# Shaping a minibinder against a DUF2203 protein

A phenylalanine stood out on the helical face of this target, the only aromatic residue in a site of alanines, aliphatic side chains and polar groups. The target was a DUF2203 domain-containing protein from an Elusimicrobiota bacterium, possibly just one domain of it, and its partner was a 94-residue minibinder. Every structure and every verdict on binding here came from computation, not experiment.

Target sequence: MKLFTVEEAEALIPELERIFSAVAELAARAEAKALALRRRDERGESDPAAAAIERAQIQFLAQSADERLREVVELGAVPKGVAPALVDFPHRLGGRDVYLCWRLGEKRLTHYHGFDEGFSERRPLPRGRPS

Starting binder: SPAKQIIKNLKEAKDPSELAKYLVEVVMAMMEYGSISPEELEEVKEILKKHPDDAKKVLKELKKQLKEAKKEGDKELIKILELLIKYVEEFIKQ

Folding the sequences together gives this model.
């Protein structure tokens, strides 16, 4: 398990923003295609071969979103959600292992919580930057 | 194998709709699990020999949708459609 300083985790924010932007786009495209296909099927308008191929496209878009999420794990961070996008970074605070807690849109790491806690239990980091 | 049930479904397909569905599912399973056995590959080829017009319709539709994806510059769809075409062509190949 990689332990991040606050500075190391903050350095990843631009990459995380790119990853979650791609995840959101891919998921939205998969949902839009699935809805359009369902509507055509309900109207009896879908060609069987075209529908089969579109289902494969939908599956591939979803798999591509999952692959982008795996990049968060490869960075050593822990994805905790995608809507909202939440990422935890393992961190040592005063001799204790905690998660630095980040939500998409936050420009800094300002909160933490215990390993058995979640976003709703997060607390502000102490004044000054521990490392 | 995970592909074995899908290949059974392909063999038992009752109409062109089911055949198209299960053929695409075989290719997707093959990409997910890495490969199918040589015996399973020959089984798929033998099934498709009994339904050559239906297999060619799937290939024609794949190529049509690839042309559309290229017009839109949709890199993800281009990638999956090219892979589907590659494997379907291999299954139809004698």
């Amino acid at each position: 398990m990689k332990l991040f300083t606050v500075e190391e985790a903050e350095a990843l924010i631009p990459e995380l923003e790119r990853i979650f932007s791609a995840v959101a786009e891919l998921a939205a495209r998969a949902e839009a295609k699935a809805l359009a296909l369902r509507r055509r099927d309900e109207r009896g308008e879908s060609d069987p071969a075209a529908a089969a191929i579109e289902r494969a496209q939908i599956q591939f878009l979803a798999q591509s979103a999952d692959e982008r999420l795996r990049e968060v794990v490869e960075l050593g961070a822990v994805p905790k959600g995608v809507a909202p996008a939440l990422v935890d970074f393992p961190h040592r605070l005063g001799g204790r292992d905690v998660y630095l807690c980040w939500r998409l849109g936050e420009k800094r790491l300002t909160h933490y919580h215990g390993f058995d806690e979640g976003f709703s239990e997060r607390r502000p980091l102490p004044r000054g930057r521990p490392s | 194998s995970p592909a074995k049930q899908i290949i059974k479904n392909l063999k038992e397909a009752k109409d062109p709709s089911e055949l198209a569905k299960y053929l695409v599912e075989v290719v997707m399973a093959m990409m997910e699990y890495g490969s199918i056995s040589p015996e399973e590959l020959e089984e798929v080829k033998e099934i498709l020999k009994k339904h050559p017009d239906d297999a060619k319709k799937v290939l024609k539709e794949l190529k049509k949708q690839l042309k559309e994806a290229k017009k839109e510059g949709d890199k993800e769809l281009i990638k999956i459609l090219e892979l589907l075409i590659k494997y379907v062509e291999e299954f139809i190949k004698q």

In the starting model, the binder's helix 2 lay along the target's Pro48, Ala52, Ala56 and Gln59. Helix 4 covered the target's Ile53, while helix 5 reached its Leu26, Arg29, Gln57, Phe60 and Leu61. All substitutions were in the binder, and each variant was built on and compared with the best design so far, which we'll call the reference.

## 1. Gln65Leu, Glu76Asp and Ile80Val

Gln65Leu, Glu76Asp and Ile80Val together brought a large predicted loss. The variant could not be placed reliably on the target. In the reference, the binder's Gln65 had hydrogen-bonded to the target's Gln57, Glu76 had paired with its Arg29, and Ile80 had rested on its Phe60. Leucine cannot make that hydrogen bond, and the other two replacements were shorter, so any of them might have contributed.

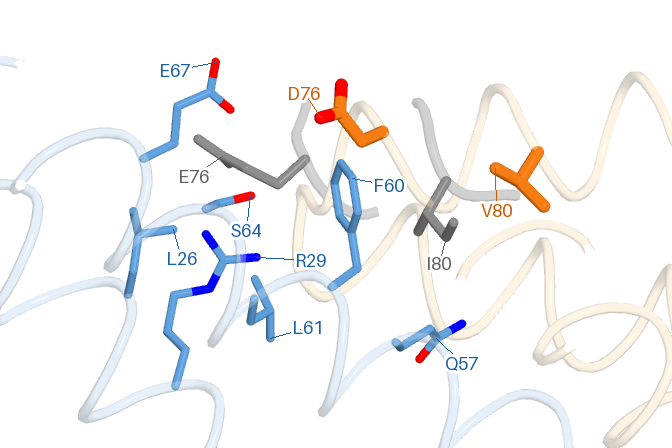
Glu76Asp and Ile80Val, laid onto the earlier pose near the target's Arg29 and Phe60, with old side chains gray, new ones orange and target residues blue. These views use one predicted model apiece and draw its polar contacts as dashes; the text counts only contacts that most of the models share.

## 2. Ser17Ala, Leu77Val and Ile80Phe

The calculation favored Ser17Ala, Leu77Val and Ile80Phe, and this variant became the reference. Ala17 kept serine's contact with the target's Pro48, and Val77 kept leucine's with its Gln57 and Leu61. Where Ile80 had met only the target's Phe60, the new ring also covered Ala56 and Gln57.

Nearby, the binder's Asp74 gained a salt bridge to the target's Lys33 and Leu81 reached its Gln57, while Lys79 left its Phe60 and Glu61 left its Ala49. Broader aromatic coverage was a plausible explanation, though no substitution was tested alone.

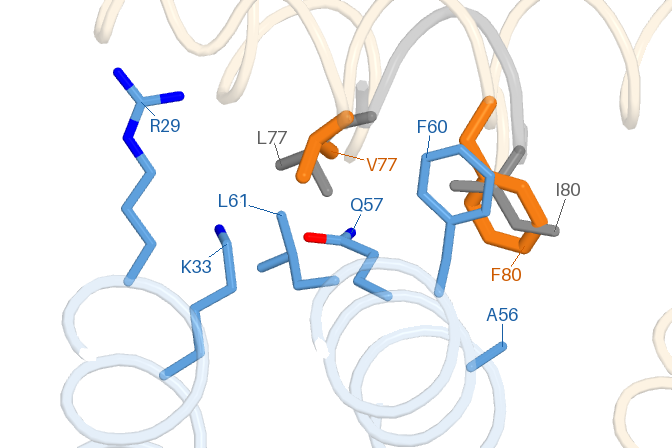
Leu77Val and Ile80Phe with the target's Ala56, Gln57, Phe60 and Leu61.

## 3. Gln5Arg

Gln5Arg made essentially no predicted difference and was not kept. Neither side chain, on the binder's helix 1, had lasting contact with the target, so the added positive charge had no evident partner there.

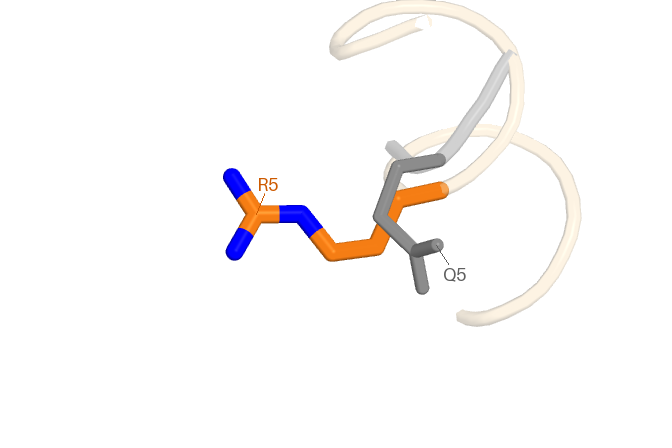
Gln5Arg, with no target residue close enough to draw.

## 4. Glu25Gln

The calculation was indifferent to Glu25Gln, and the reference stood. Although this position belonged to helix 2, which lined the interface, neither the acid nor the amide engaged the target.

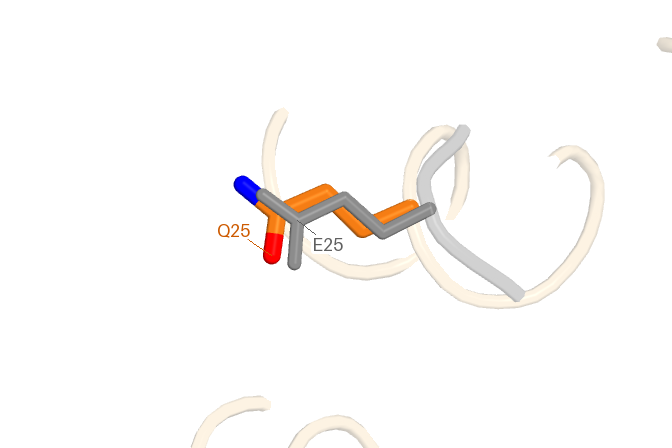
Glu25Gln, with no target residue within drawing range.

## 5. Ala20Tyr, Val77Asn and Phe80Tyr

Ala20Tyr, Val77Asn and Phe80Tyr were strongly disfavored by the calculation, which found no dependable binding arrangement. The binder's Ala20 had only grazed the target's Ala49, Ala52 and Ile53, and tyrosine may have been too large there. The other substitutions put polar groups where Val77 had met the target's Leu61 and Phe80 its Phe60. Burying such groups without partners is generally costly, but the effects could not be separated.

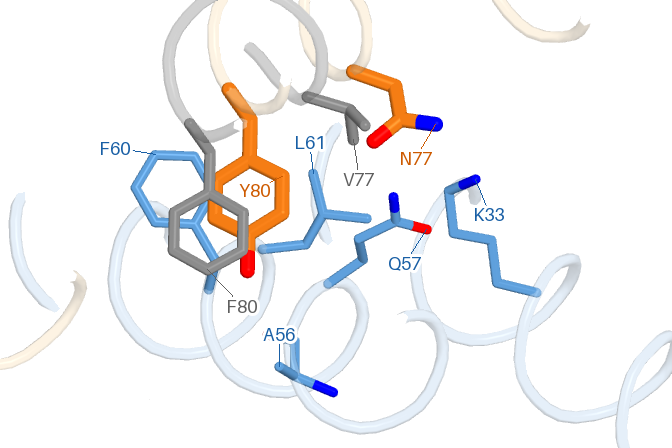
Phe80Tyr and Val77Asn near the target's Ala56, Gln57, Phe60 and Leu61.

## 6. Met28Thr, Leu62Val and Val77His

A large predicted loss followed Met28Thr, Leu62Val and Val77His. Methionine had lain against the target's Gln59, whereas the shorter threonine merely brushed Ala56, Gln59 and Gln63. Val62 still met the target's Ile53, but His77 kept only Gln57 and let go of Leu61.

The binder's Gln65 also lost its hydrogen bonds to the target's Gln57 and the backbone of Ala50. New contacts from the binder's Val24 and Glu61 apparently could not compensate.

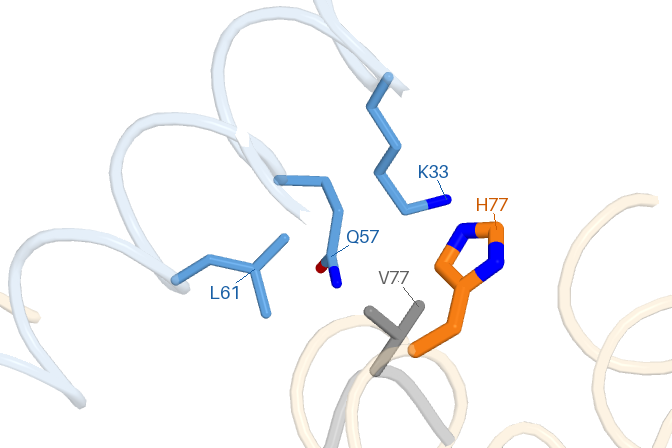
Val77His with the target's Lys33, Gln57 and Leu61.

## 7. Glu32Ser

Glu32Ser left the prediction about where it was and was not adopted. In this reference, neither glutamate nor serine at this binder loop position held on to the target, so shedding the charge had little to affect.

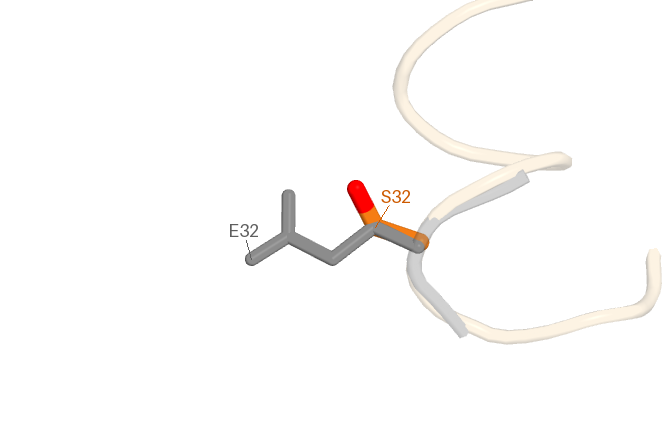
Glu32Ser, with no target residue near enough to show.

## 8. Lys21Leu, Val24Tyr and Lys75Asp

Lys21Leu, Val24Tyr and Lys75Asp came out level with the reference in the calculation and were set aside. The lysines had only skimmed the target's Ala52 and Arg29, respectively, and their replacements made no persistent contact. Tyr24 kept valine's contact with the target's Ala56 and also leaned on and hydrogen-bonded to Gln59. However, the binder's Met28 lost that same glutamine, so one contact may simply have been traded for another.

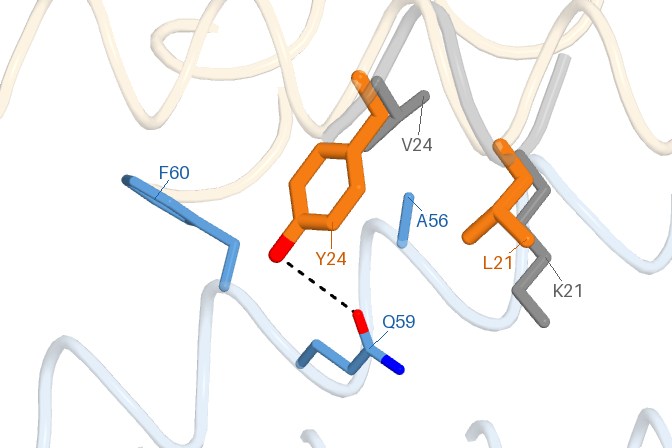
Val24Tyr and Lys21Leu with the target's Ala56, Gln59 and Phe60.

## 9. Ala17Lys, Val24Tyr and Glu61Phe

With Ala17Lys, Val24Tyr and Glu61Phe, the predicted loss was large, and the binder's position became uncertain. Ala17 had sat against the target's Pro48, Val24 against its Ala56, and Glu61 against its Ala50 and Ile53. Tyr24 had been tolerated in the previous variant, so suspicion fell more on the long lysine or the bulky phenylalanine.

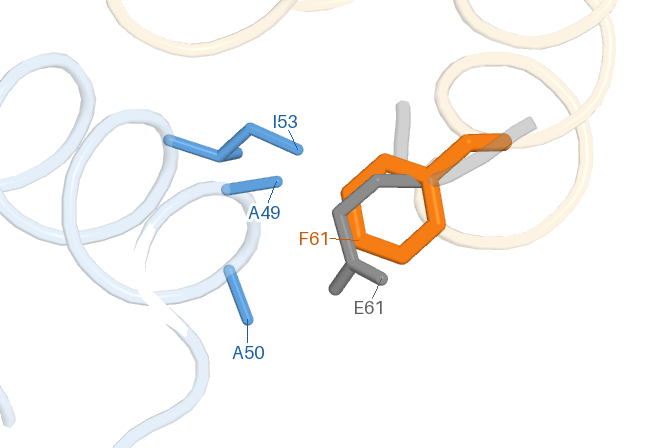
Glu61Phe beside the target's Ala49, Ala50 and Ile53.

## 10. Glu61Trp

On its own, Glu61Trp was heavily disfavored by the calculation, and no trustworthy complex emerged. The binder's glutamate had been close to the target's Asp47, a pairing of like charges that one might expect to be worth removing. Yet it had also fitted against the target's Ala50 and Ile53. A rigid indole probably could not fill the role of that slender, flexible side chain.

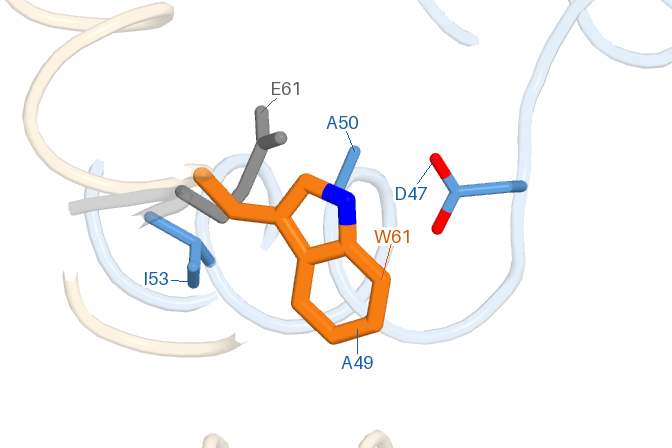
Glu61Trp with the target's Asp47, Ala49, Ala50 and Ile53.

## 11. Val24Gln, Glu76Tyr and Phe80Ser

Combining Val24Gln, Glu76Tyr and Phe80Ser produced a steep predicted loss, with no credible placement of the binder. Glutamine put a polar group where valine had met the target's Ala56. Tyrosine gave up the salt bridge to the target's Arg29, and serine removed the ring that had spanned its Ala56, Gln57 and Phe60. Any of these could have mattered.

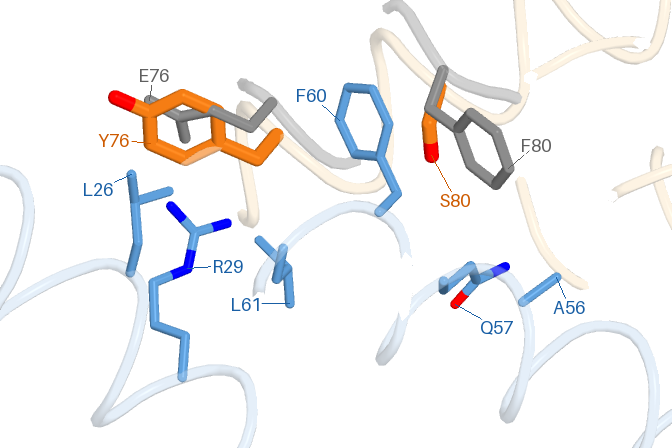
Glu76Tyr and Phe80Ser near the target's Leu26, Arg29, Gln57 and Phe60.

## 12. Val24Gly

Val24Gly gave a predicted gain and was carried forward as the new reference. Valine had pressed against the target's Ala56, which glycine hardly reached, but the neighbors picked up contacts. The binder's Ala20 now rested on the target's Ile53, while Met28 reached its Phe60 and made a hydrogen bond involving backbone with its Gln63.

Glycine usually costs a helix some stability, but here it may have let helix 2 settle more closely. Size was not the whole story, since tyrosine, with contacts of its own, had been accommodated in variant 8.

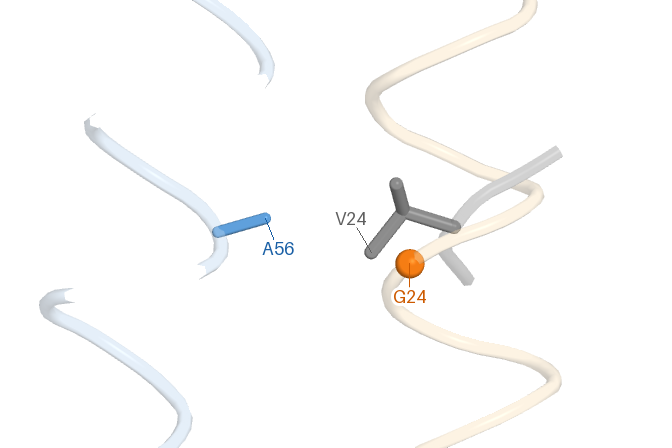
Val24Gly opposite the target's Ala56.

## 13. Ala17Met, Met28Trp and Glu76Ile

The calculation sharply disfavored Ala17Met, Met28Trp and Glu76Ile. Met17 added the target's Ala52 to the existing Pro48 contact, and Ile76 added Phe60 and Leu61 to Leu26. Trp28, though, gave up methionine's contacts with the target's Gln59 and Phe60, touching and hydrogen-bonding only to Gln63, which the binder's Glu32 no longer reached. Whichever substitution was responsible, the extra hydrophobic contacts did not secure a better predicted interface.

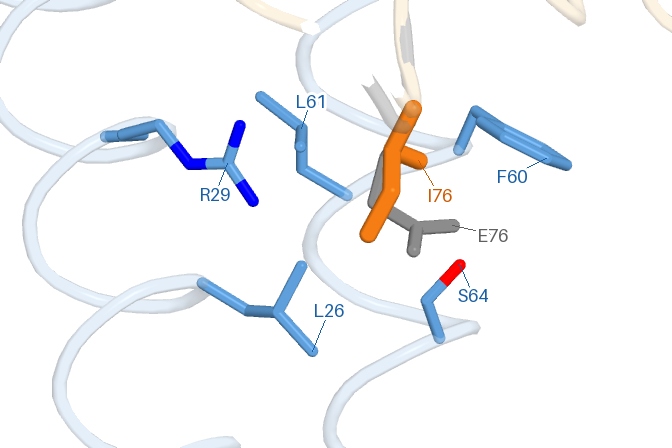
Glu76Ile with the target's Leu26, Arg29, Phe60 and Leu61.

## 14. Glu32Trp, Glu61Val and Leu81Phe

Glu32Trp, Glu61Val and Leu81Phe led to a large predicted loss and left the docking unresolved. In this reference, the binder's Glu32 had touched the target's Gln63, Glu61 its Ala50 and Ile53, and Leu81 its Gln57. The new rings may have crowded those glutamines. This was also another poor result with a hydrophobic residue at binder position 61, although valine's share was unknown.

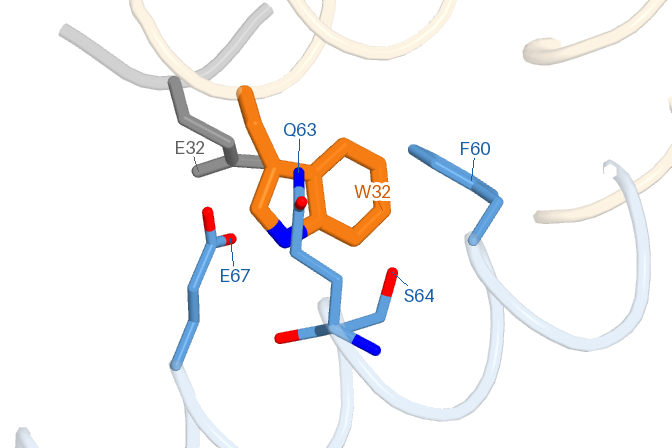
Glu32Trp, laid onto the earlier pose, near the target's Phe60, Gln63 and Glu67.

## 15. Glu32Ser

Tried on the newer reference, Glu32Ser was again neutral in the calculation and was not retained. This time the binder's glutamate had lain against the target's Gln63, near the like-charged Glu67, and serine hydrogen-bonded to both. That looked like better chemistry, but exposed hydrogen bonds compete with water and may have added little.

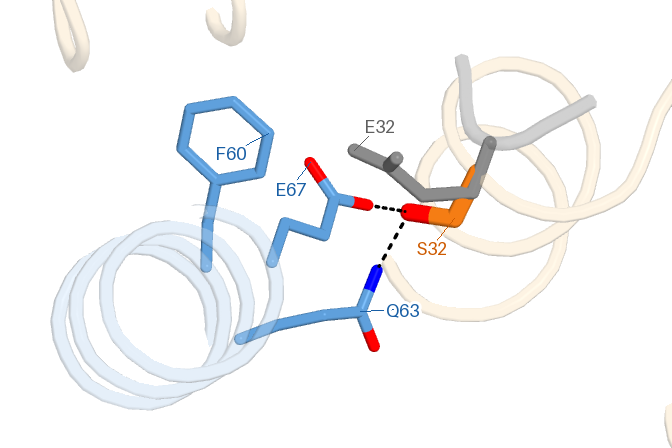
Glu32Ser with the target's Phe60, Gln63 and Glu67.

## 16. Lys21Ile, Glu32His and Gln65Val

Lys21Ile, Glu32His and Gln65Val were disfavored by a wide margin, and the calculation could not settle on a pose. The binder's Lys21 had been marginal to the target's Ala52, and Glu32, beside its Gln63, had already proved replaceable by serine. Gln65, however, had touched the target's Ile53 and hydrogen-bonded to its Gln57 and Ala50 backbone. Valine could supply neither bond, making it the likeliest cause, though an unproven one.

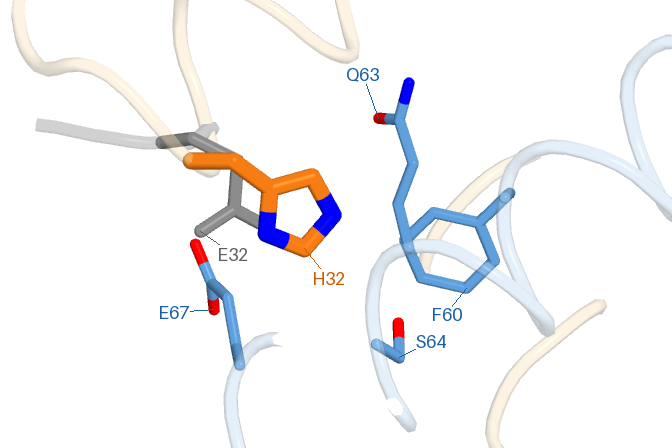
Glu32His near the target's Phe60, Gln63, Ser64 and Glu67.

## 17. Ala20Met

Ala20Met registered a predicted loss. Methionine kept alanine's contact with the target's Ile53 and added Ala52, while the distant binder residue Asp74 lost its close fit against the target's Arg29. The longer side chain may have nudged the binder out of position, a reading consistent with the earlier Tyr20 variant.

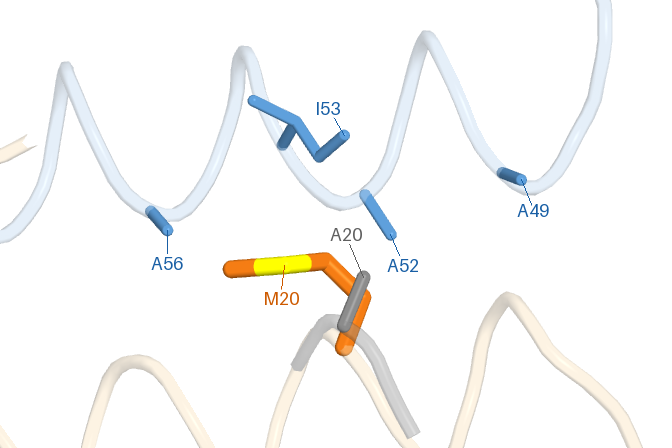
Ala20Met with the target's Ala49, Ala52, Ile53 and Ala56.

## 18. Lys79Arg

Lys79Arg brought neither a predicted gain nor a loss, so lysine stayed. It had made no sustained contact from helix 5, and arginine only brushed the target's Phe60, while the binder's Glu32 slipped away from Gln63. Guanidinium groups can stack on aromatic rings, but this glancing approach apparently offered little.

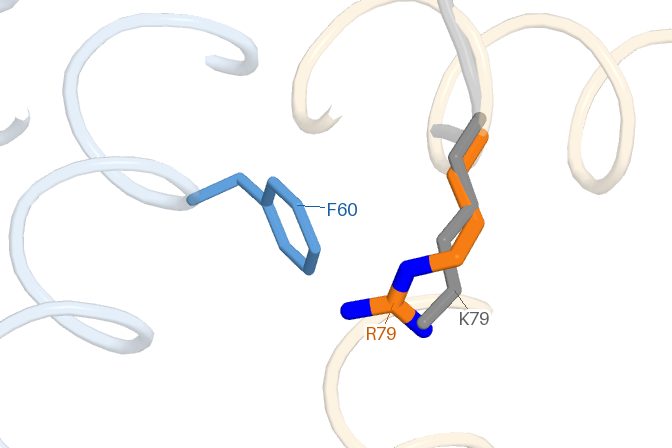
Lys79Arg beside the target's Phe60.

## 19. Ala17Ile

The calculation disfavored Ala17Ile. Both side chains met the target's Pro48, so the contacts did not explain the loss. A branched residue may have fitted less comfortably there, in keeping with the poor showing of the variants carrying lysine or methionine.

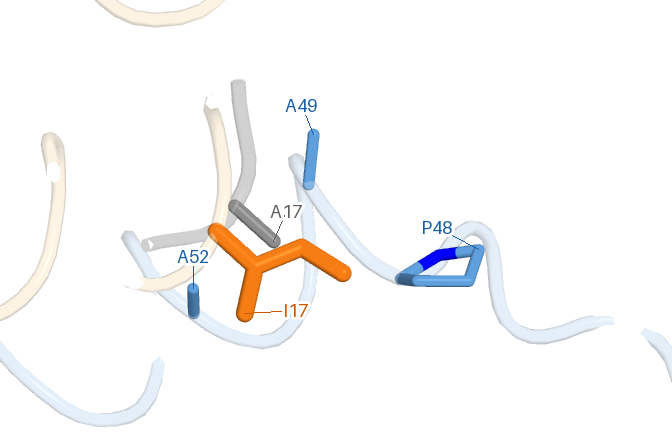
Ala17Ile with the target's Pro48, Ala49 and Ala52.

## The resulting design

The best design was variant 12, carrying Ser17Ala, Val24Gly, Leu77Val and Ile80Phe. It showed a large predicted gain over the start, and its interface was modelled with confidence.

Final binder: SPAKQIIKNLKEAKDPAELAKYLGEVVMAMMEYGSISPEELEEVKEILKKHPDDAKKVLKELKKQLKEAKKEGDKEVIKFLELLIKYVEEFIKQ

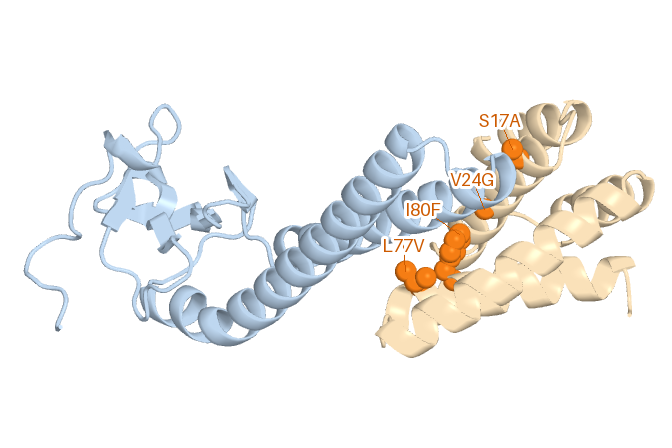
The final complex, with the target pale blue, the binder pale orange and the side chains that differ from the start as orange spheres.

## What the predictions favored

Around the target's Phe60 and Leu61, the predictions favored nonpolar cover from the binder's Phe80, Val77, Met28 and Met31. Variants with polar residues at 77 or 80, or with Met28 replaced, fared badly, always alongside other substitutions.

Along the target's Pro48 to Ala56, they favored alanine at binder positions 17 and 20 and glycine at 24. Single substitutions supported each choice, although tyrosine at 24 was tolerated in one combination.

The target's Ile53 was flanked by the binder's Glu61, Leu62 and Gln65, with that glutamine hydrogen-bonding to the target's Gln57 and Ala50 backbone. At the edge, the binder's Asp74 paired with the target's Arg29 and Lys33, Glu72 also paired with Lys33, and Glu76 lay against Leu26. Substitutions tried at binder positions 5, 25 and 79, and serine at 32, mattered little.

The predictions thus favored small residues on helix 2 facing the target's proline and alanines, an aromatic ring beside its Phe60, and acids opposite its basic residues. They argued against added bulk at binder positions 17 and 20, tryptophan at 61 and, more tentatively, any hydrophobic replacement for Glu61, Gln65 or Glu76.